The binder covers a surface of the HicB-like antitoxin domain that is built from several β-strands, their connecting loops and an adjacent helix. It is a helical minibinder of 75 residues, which lays its first helix along the strands and meets the target's helix mainly through its N-terminal loop and the region leading into its third helix. Every structure here, and every gain, loss or lack of change in binding, is computed rather than measured.

Target sequence: MLFPIAILPGDDQHAWGVEVPDIPGCFSAGDDLDDAIAMAREAIEGHLELLAQDQQEIPKAGKVSEHAANPAFAGCTWALIDIDITRYLGKAEKLNITLPAYLLTRIDSYVQNHPEHKSRSGFLAEAALKVLQGK

Starting binder: SPFSDESIKYALWNLVQRLPPDEAIEGVEAILEGLSEEHKQGLLAQMKSVIREEYEELATSPDAKEFLERVLAMQ

Backbone model:
Amino acid sequence: MLFPIAILPGDDQHAWGVEVPDIPGCFSAGDDLDDAIAMAREAIEGHLELLAQDQQEIPKAGKVSEHAANPAFAGCTWALIDIDITRYLGKAEKLNITLPAYLLTRIDSYVQNHPEHKSRSGFLAEAALKVLQGK
Amino acid sequence: SPFSDESIKYALWNLVQRLPPDEAIEGVEAILEGLSEEHKQGLLAQMKSVIREEYEELATSPDAKEFLERVLAMQ
């Protein structure tokens, strides 16, 4: 899931600041831009872990264009952080399903060529999530 | 807690540097409100612990001191 982050540039007296608009109270900082982004990833993952432990829904990421219209974020720089949210969607359950063999072959070929993202189960979970979120 | 003390310190540092005390407190309240009472109290206790350890570094202005003292007084 791509989370918008609002970045306020640092200077000699201020750290680089980050706010995550779609996760209320999610703030981070860093000594430079790259550090602020790395710390923002850790902050997002920590918030999502707590929400998952509380069995709360994962926040839906909004669009940068929607957040940039808010005057509170005037003068910030926008970035997107891609977070693998599948581990925060609750306890995995095993089930038996039947799918067309051609589709299974295509899925297995895809996941073999995208090892950083997917197993067969990860592929199906991401696809289901995109449809359920209206994508 | 899934947060390191360093992650909490950087979050507090952002709030202290960028926001007036009232807005900074709203930021803290927003994260706590979304949590169960158990996780709220755990995170608040961790924030207070970090504030106590790092107070001289974080308390860079009168506004920073006001914010930090208001977090220490939260229930």

Each variant is made from the best design so far, the template, and compared with it.

## Variant 1: Q17L and H39S

The binder's Gln17 touches target His14 and hydrogen-bonds to the Ala15 backbone, while its His39 lies against target Leu50 and hydrogen-bonds to Gln53 and Asp54. What Q17L and H39S produce is weaker predicted binding. Leu17 keeps only the His14 contact and Ser39 only the Asp54 bond, so losses at either site could be responsible.

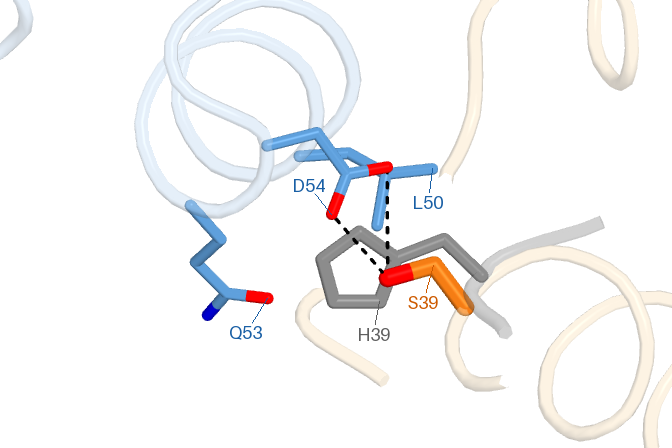
H39S beside target Leu50, Gln53 and Asp54, with the old side chain gray, the new one orange and target residues blue. Each close-up shows one of several predicted models, with close polar atoms joined by dashes; the text counts only contacts that most of the models share.

## Variant 2: F3W and N14I

Binder Phe3 rests on Ala43, Gly46, His47 and Leu50 of the target helix, and binder Asn14 hydrogen-bonds to the strand backbone at Val18 and Ser28. Bearing F3W and N14I, the binder is predicted to bind far less strongly. It cannot be placed reliably, so there are no contacts to tell whether tryptophan's bulk or the loss of the amide matters more.

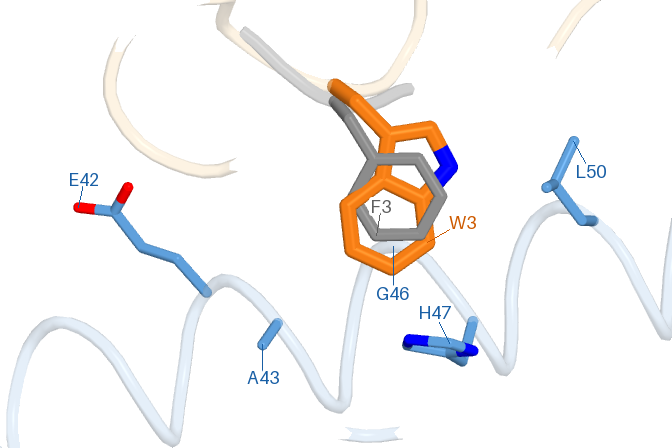
F3W, overlaid on the template's pose, near target Ala43, Gly46, His47 and Leu50.

## Variant 3: P2S and H39S

Pro2, in the binder's N-terminal loop, touches target Gly46, Glu49 and Leu50, and binder His39 holds Gln53 and Asp54 further along that helix. Applied together, P2S and H39S are predicted to be severely detrimental. No dependable binding mode emerges, perhaps because two holds on the same helix loosen at once.

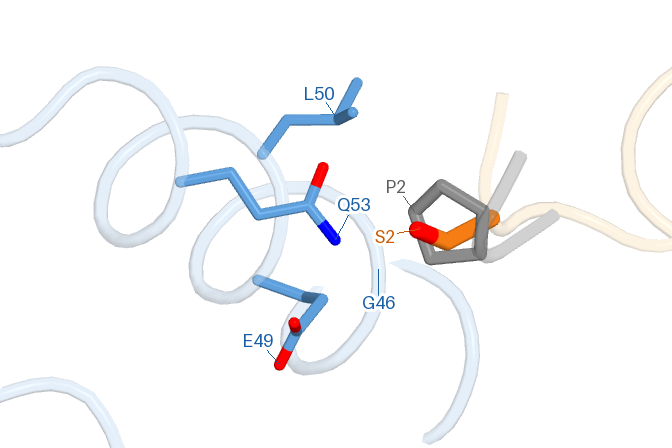
P2S, overlaid on the template's pose, near target Gly46, Glu49 and Leu50.

## Variant 4: Y10T and S36A

Tyr10, on the binder's first helix, covers target Ala29, Gly30 and Met39, while its loop residue Ser36 hydrogen-bonds to target Asp54. Predicted affinity for the Y10T and S36A variant goes down sharply, and its placement becomes uncertain. Losing the ring's broad surface, the serine hydroxyl or both could explain this.

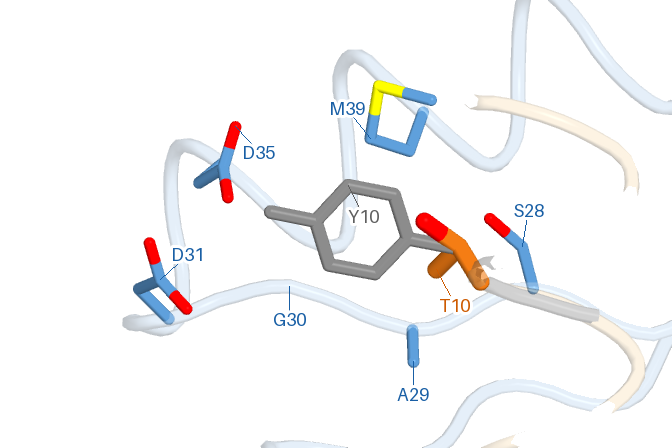
Y10T, overlaid on the template's pose, near target Ala29, Gly30 and Met39.

## Variant 5: P2D and H39S

The binder's Pro2 and His39 both touch target Leu50, with the proline also against Glu49. What P2D and H39S produce is much weaker predicted binding, without a trustworthy model of the complex. Aspartate may be repelled by Glu49, though its effect cannot be separated from that of H39S.

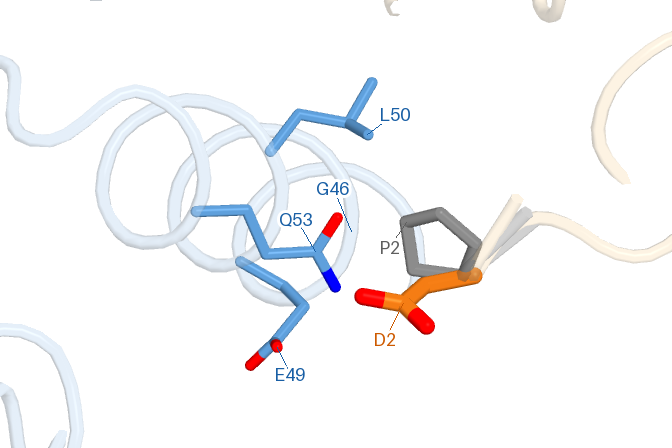
P2D, overlaid on the template's pose, near target Gly46, Glu49 and Leu50.

## Variant 6: A11L

Ala11, on the binder's first helix, just grazes target Phe27 and Ser28. Bearing A11L, the binder is expected to bind far less strongly. With its position unresolved, one can only suggest that leucine's branched end fits poorly against the strand.

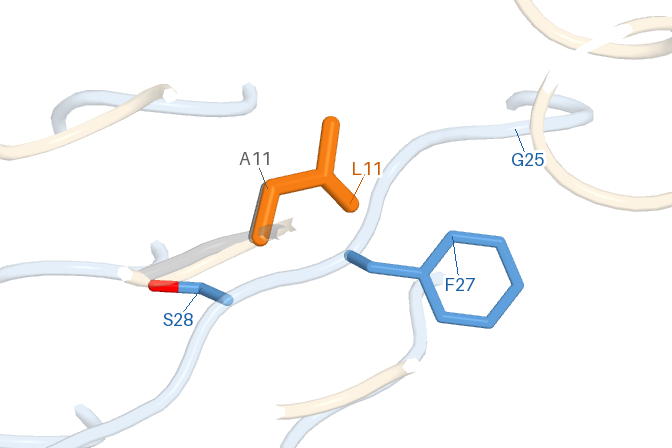
A11L, overlaid on the template's pose, near target Gly25, Phe27 and Ser28.

## Variant 7: N14F

Binder Asn14 touches target Phe27 and Ser28 and bonds to the backbone of Val18 and Ser28. Applied to this binder, N14F is predicted to be highly beneficial. Phe14 gives up the hydrogen bonds and spreads across target Leu8, Gly17, Val18 and Phe27. Glycine leaves room on the face of a sheet, and filling that space with a ring between nonpolar neighbours probably outweighs the lost bonds. This variant becomes the template.

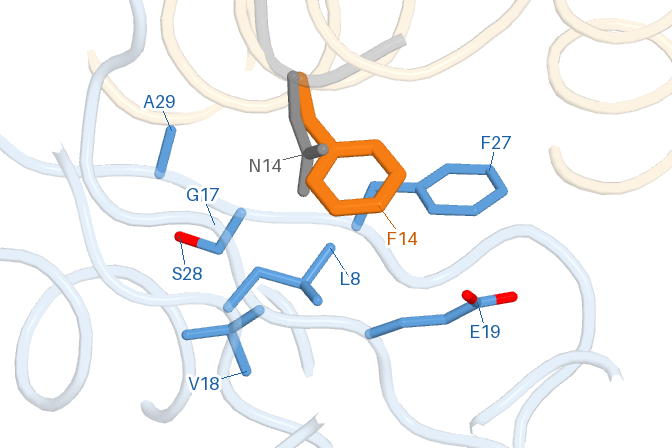
N14F among target Leu8, Gly17, Val18 and Phe27.

## Variant 8: R18H

Binder Arg18 lies along target Leu8 and His14 and hydrogen-bonds to the backbone of Pro9 and Ala15. Predicted affinity for the R18H variant falls steeply. His18 retains Leu8 and the Ala15 bond but loses Pro9 and His14, suggesting that spanning this loop takes arginine's reach and multiple donors.

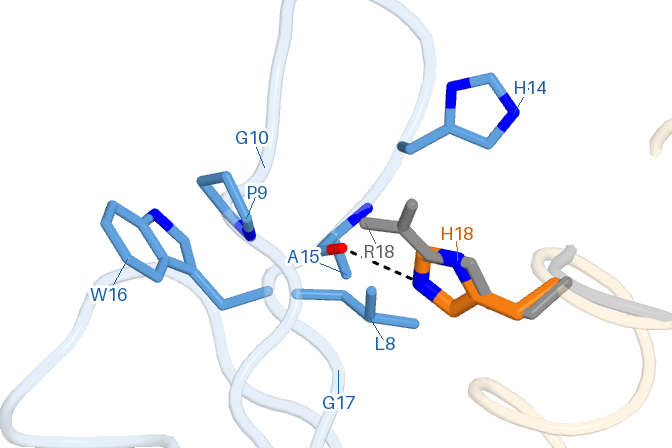
R18H beside target Leu8, Pro9, His14 and Ala15.

## Variant 9: A11M

In this template, binder Ala11 sits against target Phe27. What A11M produces is essentially unaltered predicted binding, and alanine stays. Met11 only skims target Phe27 and His47. Its unbranched chain may bend away where leucine cannot, although leucine was tried on a different template.

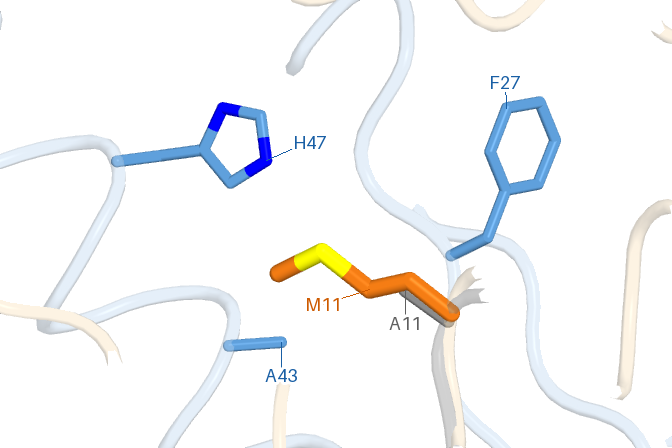
A11M near target Phe27, Ala43 and His47.

## Variant 10: Q17L

Binder Gln17, which touches target His14 and bonds to the Ala15 backbone, now changes alone. Bearing Q17L, the binder is predicted to bind less strongly. Leu17 still meets His14, but its side chain cannot hydrogen-bond, which is the likely cost.

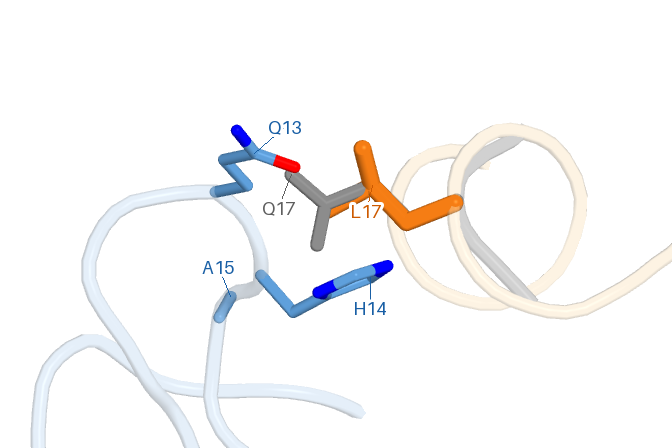
Q17L beside target Gln13, His14 and Ala15.

## Variant 11: G27Y

Gly27, on the binder's second helix, makes only glancing contact with target Gly25 and Phe27. Applied here, G27Y is predicted to be strongly detrimental. Tyr27 meets target Phe27 and bonds to Glu19, and binder Phe14 gains target Ser28, but binder Ala30 loses target Pro24. The added contacts do not explain the drop; possibly the ring props the second helix away from the target.

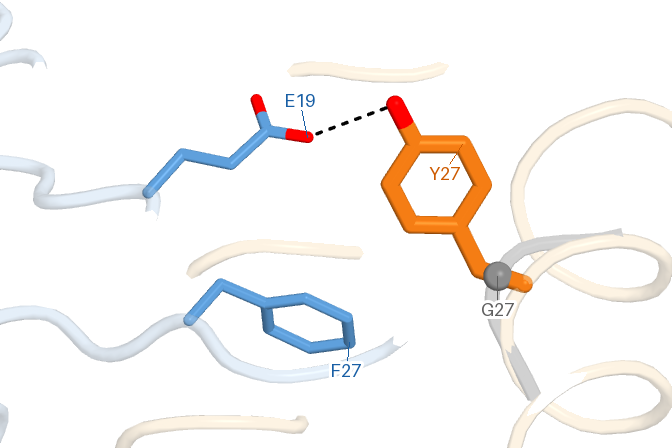
G27Y beside target Glu19 and Phe27.

## Variant 12: L15Q and Q17L

Binder Leu15 leans on target Phe27, and binder Gln17 engages target His14 and Ala15. Predicted affinity for the L15Q and Q17L variant goes far down, leaving no reliable arrangement to inspect. Q17L is unfavorable alone, and a polar amide against Phe27 plausibly adds to the damage.

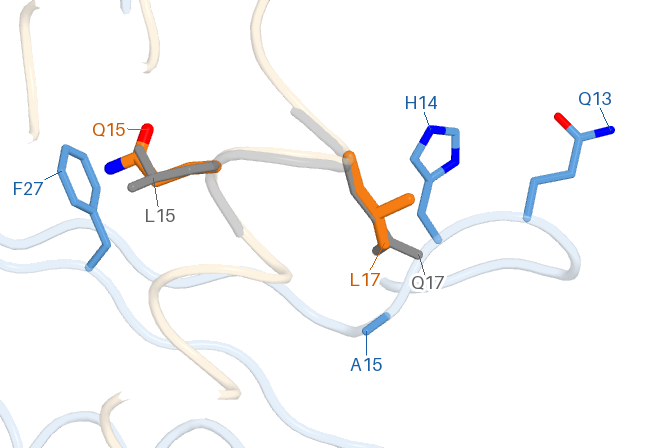
L15Q and Q17L, overlaid on the template's pose, near target His14, Ala15 and Phe27.

## Variant 13: E6R

Glu6, early in the binder's first helix, touches target Met39. What E6R produces is tighter predicted binding. Arg6 keeps that contact and forms a salt bridge with target Glu42, so the gain probably comes from offering a positive charge to an acidic stretch of helix. E6R joins N14F in the template.

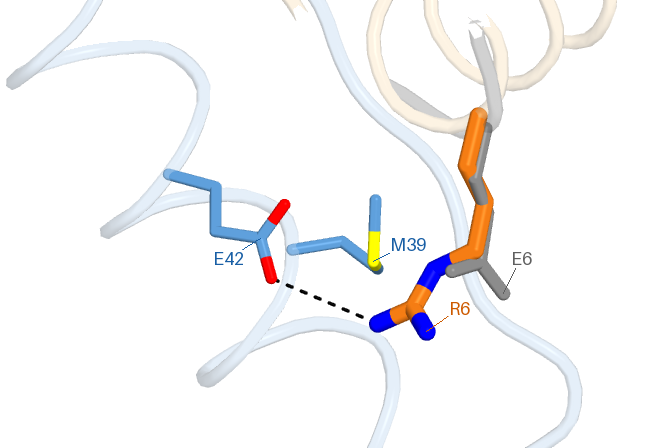
E6R beside target Met39 and Glu42.

## Variant 14: Y10W and S36N

Binder Tyr10 lies over target Ala29 and Met39, and binder Ser36 bonds to target Asp54 through both backbone and side chain. Bearing Y10W and S36N, the binder is predicted to bind much less strongly and has no well-defined position. Both replacements are larger and either might disturb a close fit.

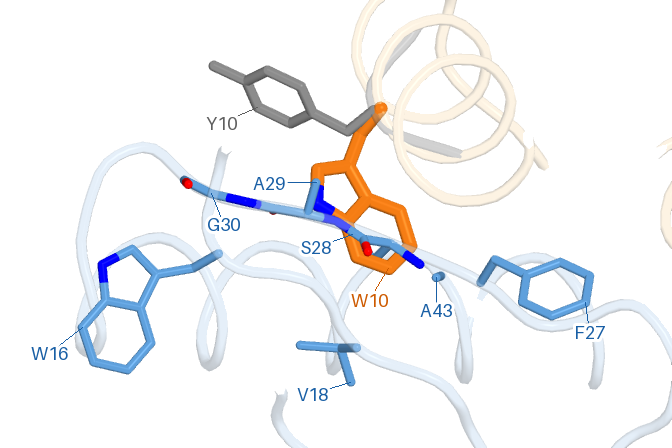
Y10W, overlaid on the template's pose, near target Ser28, Ala29 and Gly30.

## Variant 15: A30I

Ala30, on the binder's second helix, touches Pro24 in a target loop. Applied to this binder, A30I is predicted to be about neutral, and it is not kept. Ile30 reaches target Gly25 as well, but extra coverage of this loop seems to be worth little.

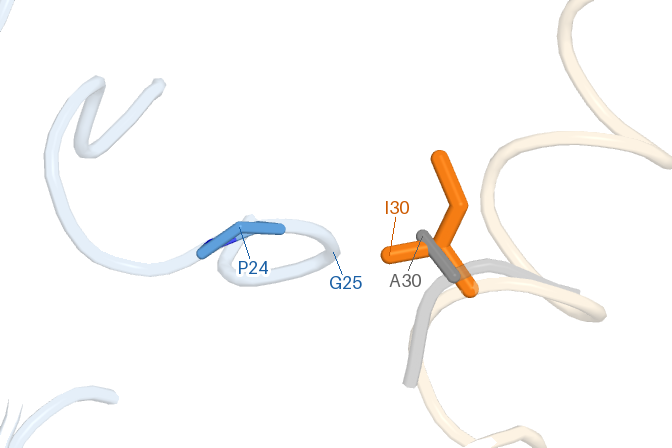
A30I beside target Pro24 and Gly25.

## Variant 16: F14V

Binder Phe14 now covers target Gly17, Val18 and Phe27. Predicted affinity for the F14V variant drops a long way. Val14 touches Phe27, Ser28 and Ala29 but falls short of the neighbouring strand, which suggests that the site needs a ring's reach as well as hydrophobicity.

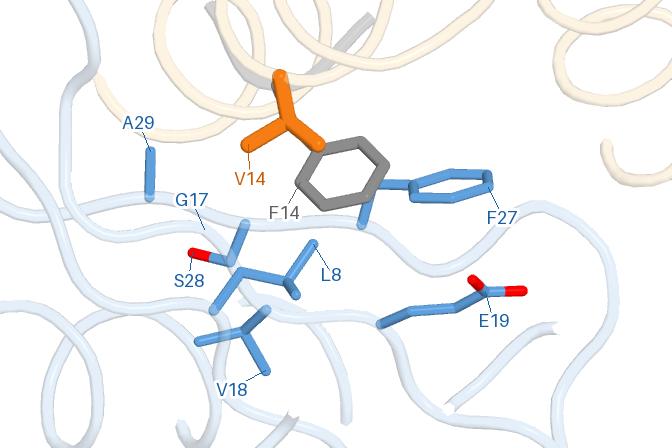
F14V among target Gly17, Val18, Phe27, Ser28 and Ala29.

## Variant 17: F14Y

This mutation adds a hydroxyl to the binder ring lying over target Gly17, Val18 and Phe27. What F14Y produces is much the same predicted binding, so phenylalanine stays. Tyr14 preserves those contacts and hydrogen-bonds to target Glu19, a gain perhaps offset by stripping water from both groups.

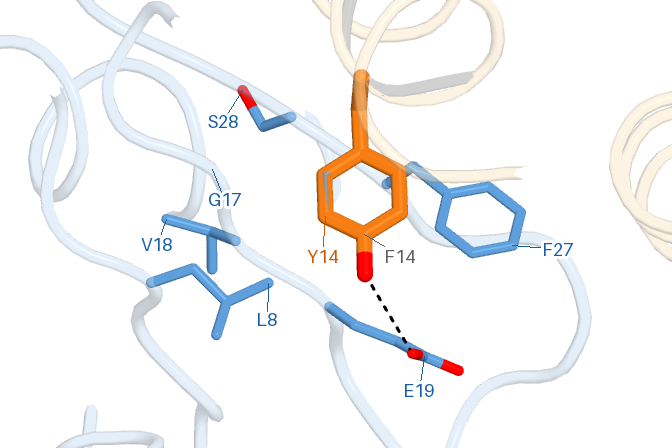
F14Y among target Gly17, Val18, Glu19 and Phe27.

## Variant 18: F3H

Binder Phe3 sits against target Gly46, His47 and Leu50. Bearing F3H, the binder is expected to bind with roughly unchanged strength, and the template stands. His3 trades Leu50 for Ala43 and bonds to the His47 backbone, with small contact gains elsewhere. A flat polar ring can apparently make up for some lost nonpolar contact.

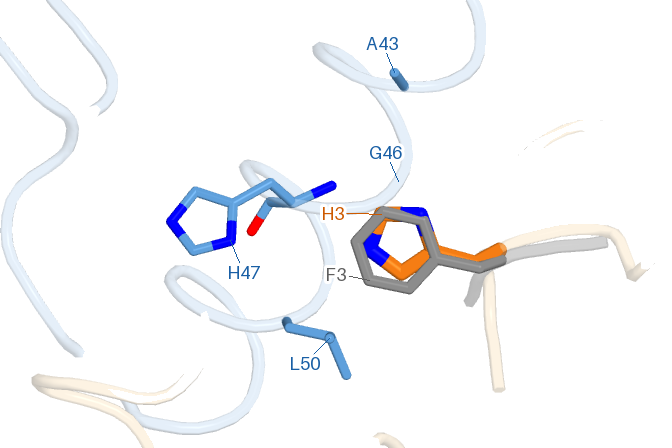
F3H beside target Ala43, Gly46, His47 and Leu50.

## Variant 19: W13V and I31A

Trp13, on the binder's first helix, only brushes target Ala29, while Ile31, on its second, touches target His47. Applied together, W13V and I31A are predicted to be beneficial, and both are kept. Val13 settles against Ala29 and Ala31 against target Gly25. Elsewhere, binder Phe3 and Phe14 gain target Ala43 and Glu19 respectively, and binder His39 bonds to target Gln53. Less bulk may let the binder seat more closely, but neither mutation can be credited alone.

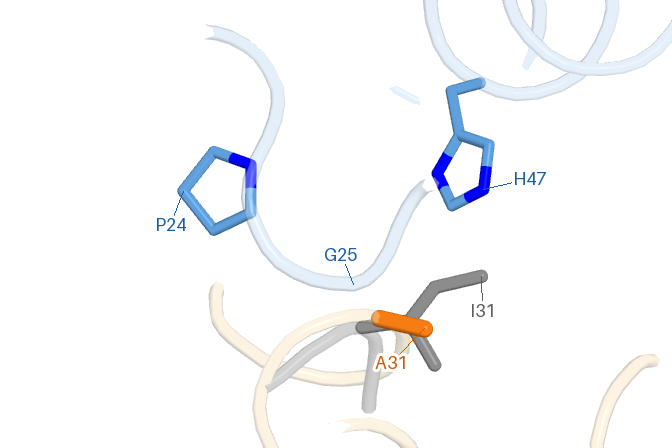
I31A near target Pro24, Gly25 and His47.

## What this target wants

The best design carries E6R, W13V, N14F and I31A. Its predicted binding is far better than that of the start, and its interface is modelled with confidence.

Final binder: SPFSDRSIKYALVFLVQRLPPDEAIEGVEAALEGLSEEHKQGLLAQMKSVIREEYEELATSPDAKEFLERVLAMQ

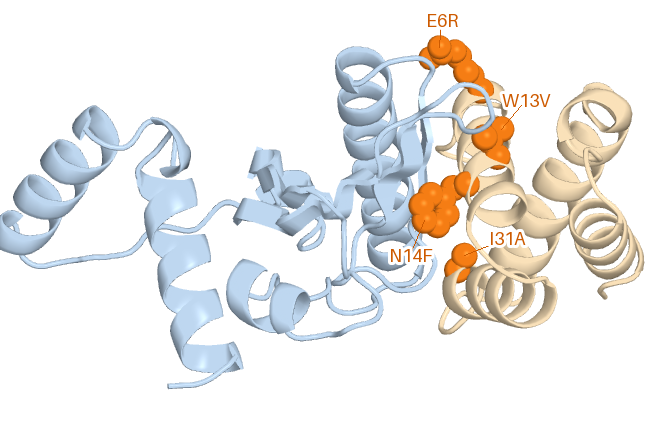
The final complex, with the target pale blue, the binder pale orange and side chains that differ from the start as orange spheres.

Over the target's strands, the predictions favor an aromatic ring, phenylalanine or tyrosine, at binder position 14, in preference to asparagine or valine. Alongside it they favor Gln17 and Arg18, long polar side chains that reach the target's loop backbone. At binder position 6 they prefer arginine to glutamate, facing an acidic patch where its partner is target Glu42 at first and Asp35 in the final model.

The binder's Pro2, Tyr10, Leu15, Ser36 and His39 also appear worth keeping, though each changes only in double mutants. The first three supply nonpolar contact and the last two hydrogen-bond to target Asp54. Binder position 3 accepts phenylalanine or histidine against the target helix.

Extra bulk around these anchors brings no predicted reward: leucine at 11 and tyrosine at 27 are best avoided, methionine at 11 and isoleucine at 30 are merely tolerated, and smaller residues at 13 and 31 are favored as a pair.